The binder covers a long, mostly helical surface of a TIGR01841 family phasin from Paraburkholderia, where hydrophobic side chains lie among polar ones and a short loop joins the helices.

Target sequence: MSNQKFVAAESGSWAVHITTMTGHLFDGLCEVARLNLATCRSIFAGSREHLEGIVSAQTPEQLVRSQVDLLPWVASQAAGYTRAYMEIASDTAAKLR

Starting design, a 75-residue minibinder: MNKKEKKKKKKKKNTKKLLKRLKKILITSHIIFEISVILSALGGINPLPVIIAGIILIAAIIKVLKKLIKEEEND

In silico complex, binder last:
């Protein structure tokens, strides 16, 4: 009687632990999905401003300037995504310890 | 109209043709890049490789633009 209850409680504890670990993985995946959508919104907002700069350029040198200015902005997006992704991964890994 | 004025008008016309061509190429490239990043992110794929490829492409486009502008100046 007590051994069956203890085994059943221990088995339920394992199921709760597995479910909790799976929940942490799912939360991490959800945070990455939110990061991807935020990156899309940022790219879309920046692209409108950049396209206006291309359309308004009156000299080939202004076009070169617009491309030179675009480069650090895109690199900043990549760097920001990398930092946010690594933070999500680190937080998720810490929860799985 | 003397020779100098004809040469100036021809150079200005060629620069306008170059500018129009370059704008078309840049706008098309920018739209393709933007769509690729958005589709990658919405498809659940990490968009970072596409963004890095875009940085490399932008650097290459800057090189080509500078070369084309130099060639137009030398003519």
């Amino acid at each position: 009687m007590s051994n069956q209850k203890f085994v059943a409680a221990e088995s339920g504890s394992w199921a709760v632990h597995i479910t909790t670990m799976t929940g942490h993985l799912f939360d991490g995946l959800c945070e990455v999905a939110r990061l991807n959508l935020a990156t899309c919104r940022s790219i879309f907002a920046g692209s409108r401003e950049h396209l206006e700069g291309i359309v308004s350029a009156q000299t080939p040198e202004q076009l070169v300037r617009s491309q030179v200015d675009l480069l650090p902005w895109v690199a900043s997006q990549a760097a920001g995504y990398t930092r946010a992704y690594m933070e999500i991964a680190s937080d998720t890994a810490a929860k799985l310890r | 109209m003397n020779k100098k004025e004809k040469k100036k008008k021809k150079k200005k016309k060629n620069t306008k043709k170059l500018l129009k061509r370059l704008k078309k190429i840049l706008i098309t490239s920018h739209i393709i890049f933007e769509i690729s990043v958005i589709l990658s992110a919405l498809g659940g794929i990490n968009p970072l490789p596409v963004i890095i490829a875009g940085i490399i492409l932008i650097a290459a486009i800057i090189k080509v633009l500078k070369k084309l502008i130099k060639e137009e100046e030398n003519d």

The binder's first helix runs along the target from around Pro60 to Asn36, and its second returns from target Tyr81 to Pro60. All structures and binding outcomes here are computed predictions, not experimental measurements. Every substitution is made in the binder, and each variant is built from and compared with the running best, initially the starting design.

Does changing isoleucine 62 to aspartate make a better binder?

Result: No, it is predicted to be a poorer one. In the second helix, binder Ile62 rests against target Gln67 and Val68, whereas the variant cannot be placed reliably on the target. The likely cost is burying a charge where a hydrophobic side chain fits.

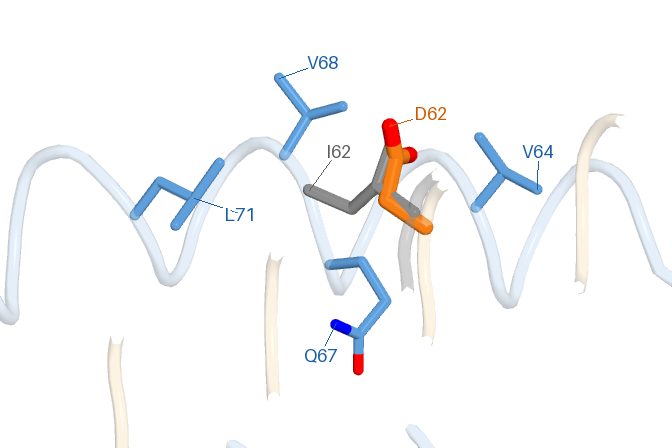
Isoleucine 62 to aspartate, with the old side chain gray, the new one orange, and target residues including Gln67 and Val68 blue. Dashes in these pictures mark polar contacts in a single prediction; the description keeps to bonds found in a majority of the models.

Does the variant with leucine 48 to phenylalanine and isoleucine 51 to tryptophan retain less affinity?

Result: Yes, it is predicted to retain less. Early in the second helix, binder Trp51 reaches beyond target Ala78 to Ile43, Val74 and Gln77. However, binder Phe48 gives up leucine's packing on target Ala78 and Tyr81 and only grazes Thr82, while binder Asn46 loses its hydrogen bond to target Tyr81. The rings may crowd this region, though neither can be blamed alone.

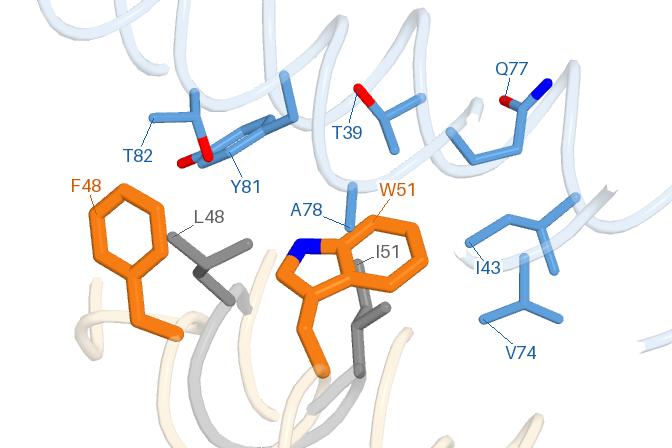
Leucine 48 to phenylalanine and isoleucine 51 to tryptophan, near target Ile43, Ala78, Tyr81 and Thr82.

Could isoleucine 51 to leucine cost the binder some grip?

Result: No, the modelled grip stays about as before. Binder Leu51 keeps the contact with target Ala78 and adds Ile43 and Gln77. The wider reach brings no clear benefit, so isoleucine stays.

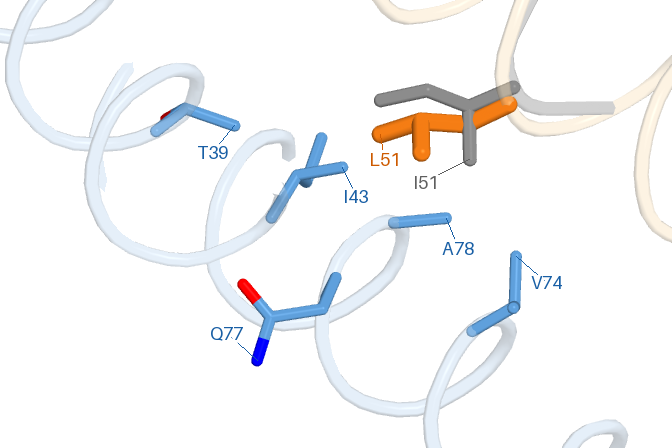
Isoleucine 51 to leucine, near target Ile43, Gln77 and Ala78.

Should we expect isoleucine 45 to asparagine to leave binding intact, or change it?

Result: Expect a change for the worse. In the binder's loop, Ile45 only brushes target Asn36, and asparagine packs against it more fully. But the pose shifts: among other changes, binder Glu34 gains a salt bridge to target Arg48, binder Leu19 leaves target Pro60, and binder Asn46 loses its hydrogen bond to target Tyr81. The losses apparently outweigh the gains.

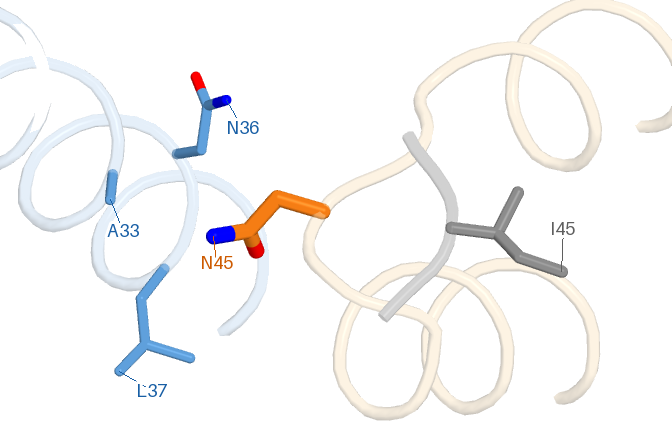
Isoleucine 45 to asparagine near target Ala33, Asn36 and Leu37, with the old binder laid onto the new pose.

If we introduce leucine 19 to lysine and leucine 26 to aspartate, should the binder improve?

Result: No, expect a large decline. In the first helix, binder Leu19 sits against target Gln58, Thr59, Pro60 and Leu63, and binder Leu26 against target Ile54, Leu63 and Gln67. The variant has no dependable bound arrangement. Charges probably suit this largely hydrophobic patch badly, although their separate effects are unknown.

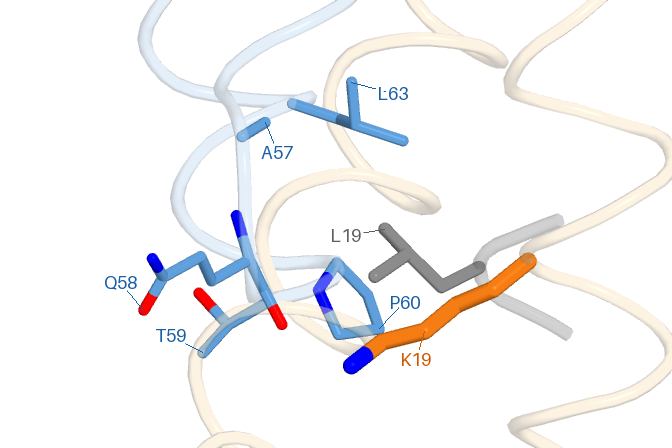
Leucine 19 to lysine near target Pro60 and Leu63, with the variant laid onto the earlier design's pose.

Is the glutamate 73 to aspartate version a better binder than the running best?

Result: No, they are predicted to be on par. At the end of the second helix, binder Glu73 lies near the similarly charged target Glu61, while the shorter aspartate makes no lasting contact. Any repulsion at this edge seems to matter little.

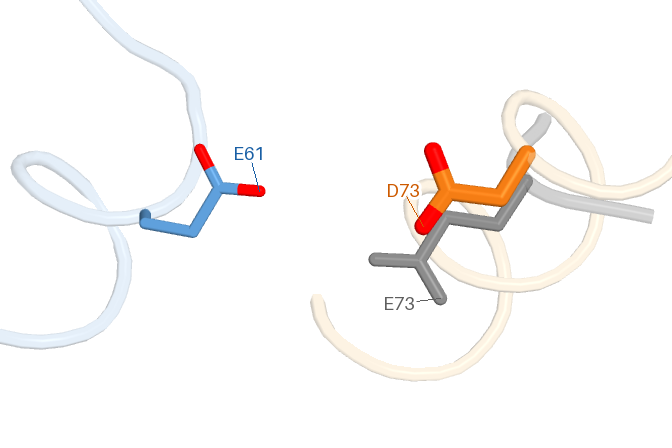
Glutamate 73 to aspartate, near target Glu61.

Does the isoleucine 69 to glutamate variant retain less affinity?

Result: Yes, its predicted affinity is lower. Late in the second helix, binder Ile69 leans on target Pro60 and Glu61; with glutamate, the binder's placement becomes uncertain. Losing hydrophobic packing and putting a negative charge beside target Glu61 could both contribute.

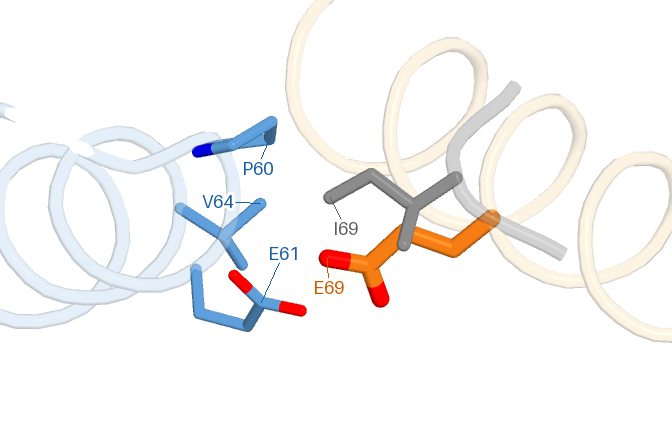
Isoleucine 69 to glutamate, near target Pro60, Glu61 and Val64.

Could leucine 22 to tryptophan with isoleucine 69 to tyrosine cost the binder some grip?

Result: Yes, the computed grip loosens. In the first helix, binder Leu22 skims target Pro60 and Leu63, and tryptophan skims only the latter. Binder Tyr69 keeps target Pro60 but loses Glu61, and binder Leu19 slips off target Pro60. The larger rings may fit poorly, but the variant does not separate their effects.

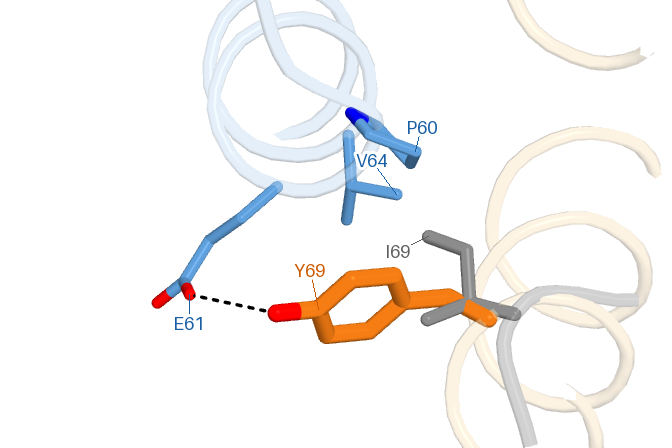
Isoleucine 69 to tyrosine, near target Pro60, Glu61 and Val64.

Should leucine 26 to phenylalanine with isoleucine 69 to valine leave binding intact, or change it?

Result: They are predicted to make it much worse. Binder Leu26 normally meets target Ile54, Leu63 and Gln67, and binder Ile69 meets target Pro60 and Glu61, but the variant yields no trustworthy pose. Both replacements are hydrophobic, which suggests that size and shape matter at one or both positions.

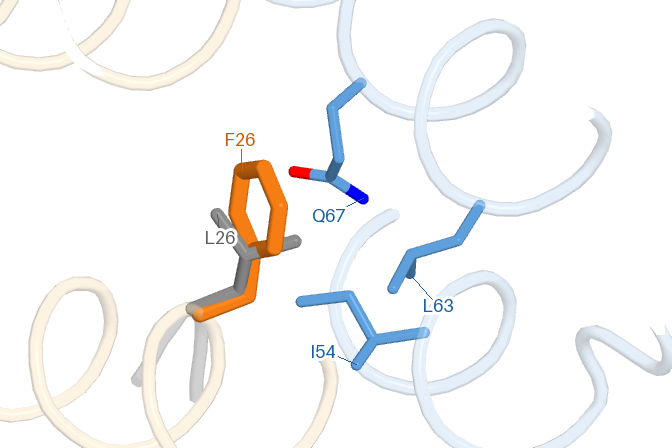
Leucine 26 to phenylalanine, near target Ile54, Leu63 and Gln67.

If we introduce isoleucine 58 to threonine and isoleucine 61 to serine, should the binder improve?

Result: Yes, improvement is expected, and this variant becomes the running best. Midway along the second helix, binder Thr58 preserves the packing on target Leu70 and Leu71. Binder Ser61 forms a hydrogen bond to target Gln67, where isoleucine has no stable contact. Binder Leu65 also gains target Gln67, though binder Ile55 loses target Leu71. Pairing a hydroxyl with the glutamine amide plausibly helps, but credit belongs to the substitutions together.

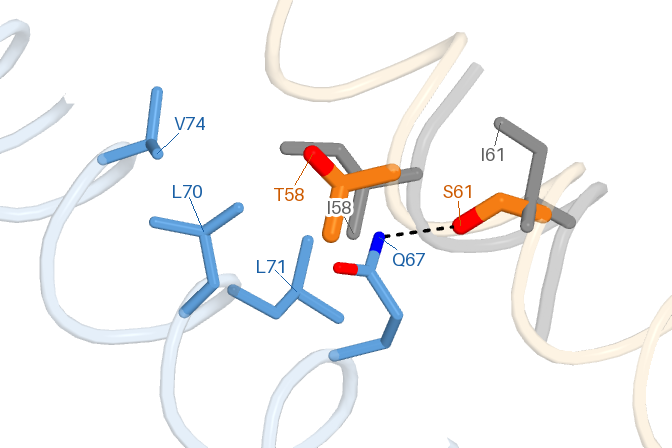
Isoleucine 58 to threonine and isoleucine 61 to serine, near target Gln67, Leu70 and Leu71.

Does proline 47 to leucine give a better binder than the running best?

Result: Yes, it is predicted to bind better and is carried forward. At the start of the second helix, binder Leu47 keeps proline's contacts with target Asn36, Thr39 and Tyr81 and adds a backbone hydrogen bond to that tyrosine. Binder Ile45 gains a backbone hydrogen bond to target Asn36, and binder Asn46 meets target Tyr85, although packing on target Cys40 is lost. Removing proline frees a backbone amide and may let the loop settle more closely.

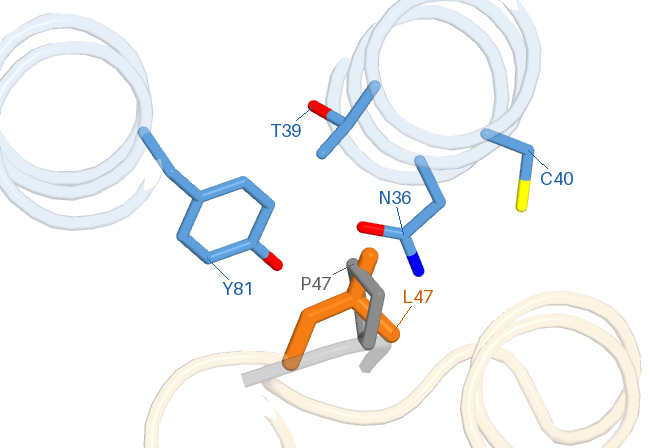
Proline 47 to leucine, near target Asn36, Thr39 and Tyr81.

Does the leucine 19 to aspartate variant retain less affinity?

Result: Yes, it is expected to retain less. Binder Leu19 nestles against target Gln58, Thr59, Pro60 and Leu63, whereas aspartate makes only glancing contact there. A short, charged side chain probably cannot replace that packing, consistent with the earlier variant carrying lysine here.

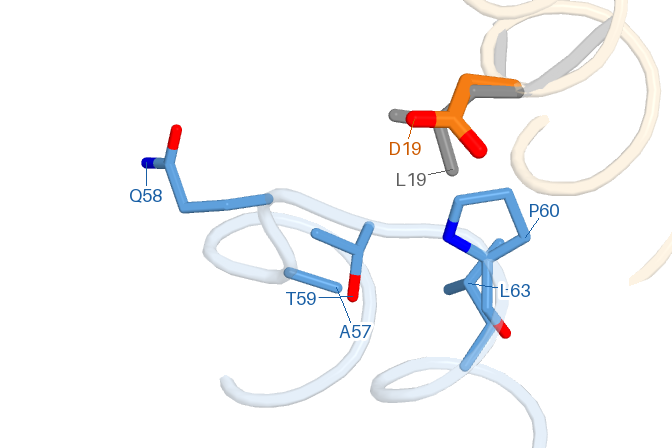
Leucine 19 to aspartate, near target Thr59, Pro60 and Leu63.

Could phenylalanine 33 to tryptophan cost the binder some grip?

Result: No, the predicted grip tightens, giving a new running best. In the first helix, binder Phe33 hardly reaches target Ile43, but tryptophan packs against both Ile43 and Val74. Binder Ile51 also gains target Gln77. The larger ring appears to bridge hydrophobic surfaces on the two target helices.

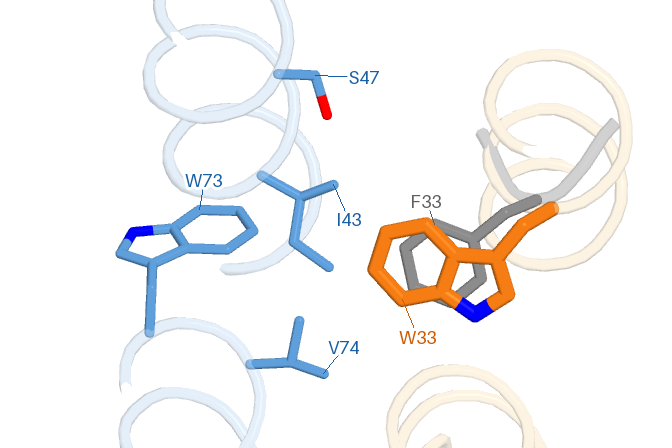
Phenylalanine 33 to tryptophan, near target Ile43 and Val74.

Should we expect isoleucine 51 to phenylalanine to leave binding intact, or change it?

Result: Expect it to remain essentially intact. Binder Phe51 adds target Thr39 and Ile43 to the existing Gln77, Ala78 and Tyr81. Meanwhile, binder Trp33 loses target Val74, and binder Glu34 loses its hydrogen bond to target Ser47. Gains and losses may cancel, and the substitution is not kept.

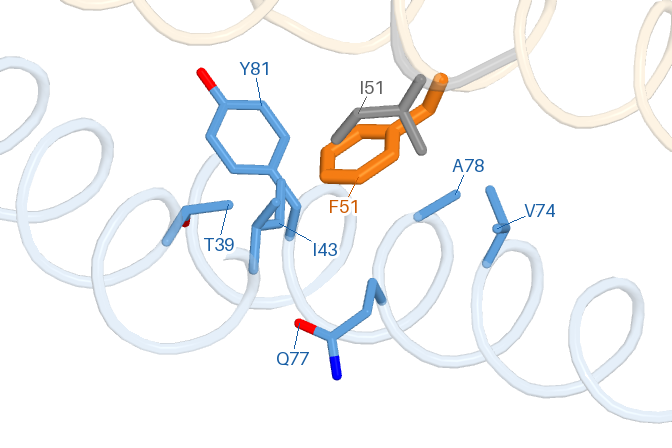
Isoleucine 51 to phenylalanine, near target Thr39, Ile43, Ala78 and Tyr81.

If we introduce isoleucine 38 to leucine, should the binder improve?

Result: No, expect no meaningful change. Late in the first helix, either side chain lies against target Phe44, whose ring seems indifferent to the difference in branching. The running best keeps isoleucine.

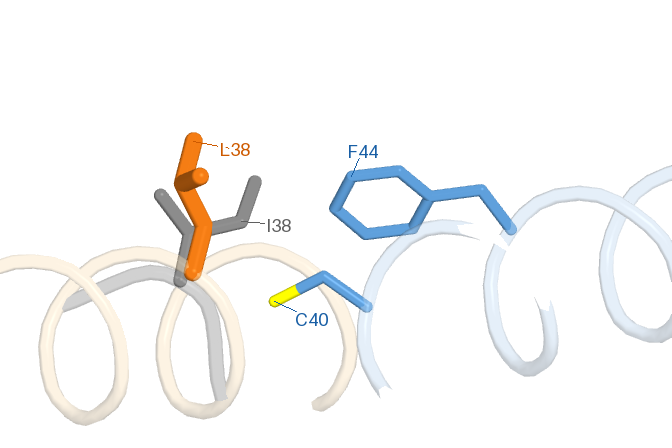
Isoleucine 38 to leucine, near target Cys40 and Phe44.

Is the leucine 65 to methionine version a better binder?

Result: No, the predictions put them on par, and leucine stays. In the second helix, binder Met65 retains target Val64 and Gln67 and extends to Leu63, while binder Ile51 loses target Gln77. Flexible, nonpolar methionine seems to do much the same job as leucine.

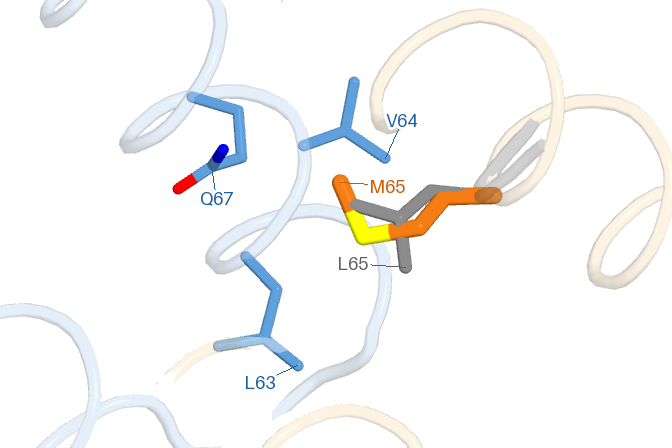
Leucine 65 to methionine, near target Leu63, Val64 and Gln67.

Does isoleucine 51 to leucine, made in the current running best, lower affinity?

Result: No, predicted affinity is about the same. Binder Leu51 keeps target Ala78 and Tyr81 but drops Gln77, while binder Ile62 gains target Leu71. As before, the two side chains appear interchangeable, and isoleucine remains.

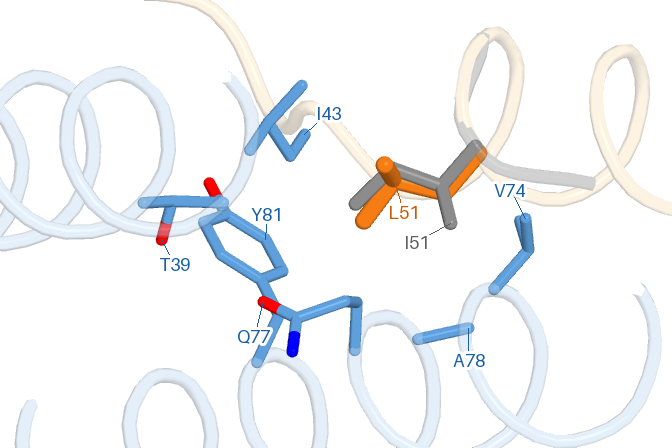
Isoleucine 51 to leucine, near target Gln77, Ala78 and Tyr81.

Could alanine 41 to phenylalanine cost the binder some grip?

Result: No, the modelled grip is much as before, so alanine stays. At the end of the first helix, binder Phe41 extends alanine's contact with target Asn36 to Leu37 and Cys40. Some packing is gained elsewhere too, but binder Ile27 loses target Leu51 and binder Trp33 loses target Val74, perhaps offsetting the gains.

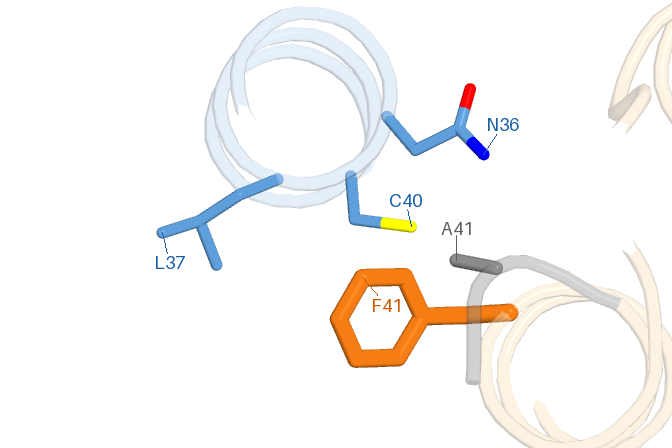
Alanine 41 to phenylalanine, near target Asn36, Leu37 and Cys40.

The best design overall combines phenylalanine 33 to tryptophan, proline 47 to leucine, isoleucine 58 to threonine and isoleucine 61 to serine. It is predicted to bind far better than the starting design, with a confidently modelled interface.

Final sequence: MNKKEKKKKKKKKNTKKLLKRLKKILITSHIIWEISVILSALGGINLLPVIIAGIILTAASIKVLKKLIKEEEND

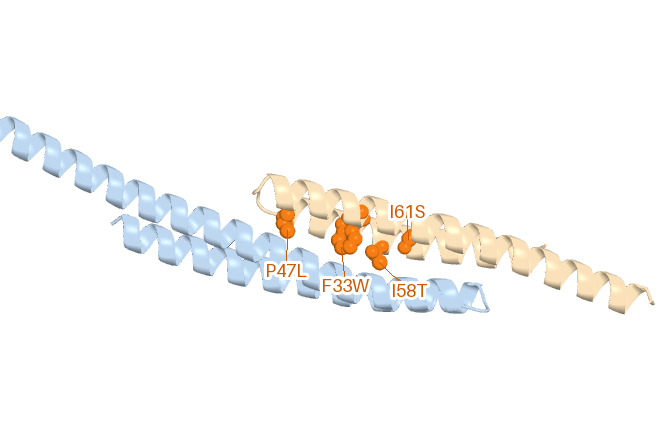
The final complex, with the target pale blue, the binder pale orange, and side chains that differ from the start as orange spheres.

The predictions favor a binder with closely fitted aliphatic side chains around target Pro60, Leu63 and Val68. Single substitutions support keeping binder Leu19, Ile62 and Ile69, while the case for Leu26 rests on paired substitutions. Farther along, they favor tryptophan at binder position 33 to span target Ile43 and Val74, and leucine over proline at binder position 47, beside target Asn36 and Tyr81. Small hydroxyl side chains are favored together at binder positions 58 and 61, with threonine against target Leu70 and Leu71 and serine hydrogen bonded to target Gln67.

Binder positions 38, 41, 51 and 65 accept the hydrophobic alternatives tried singly without predicted gain, so added contacts alone are no sign of improvement. The predictions argue against acidic residues at binder positions 19, 62 and 69, and against asparagine at 45. They also disfavor the tested pairs that put charges at 19 and 26, large rings at 48 and 51 or at 22 and 69, or phenylalanine at 26 with valine at 69. Extra bulk seems most useful where it reaches open hydrophobic surface without displacing the contacts around it.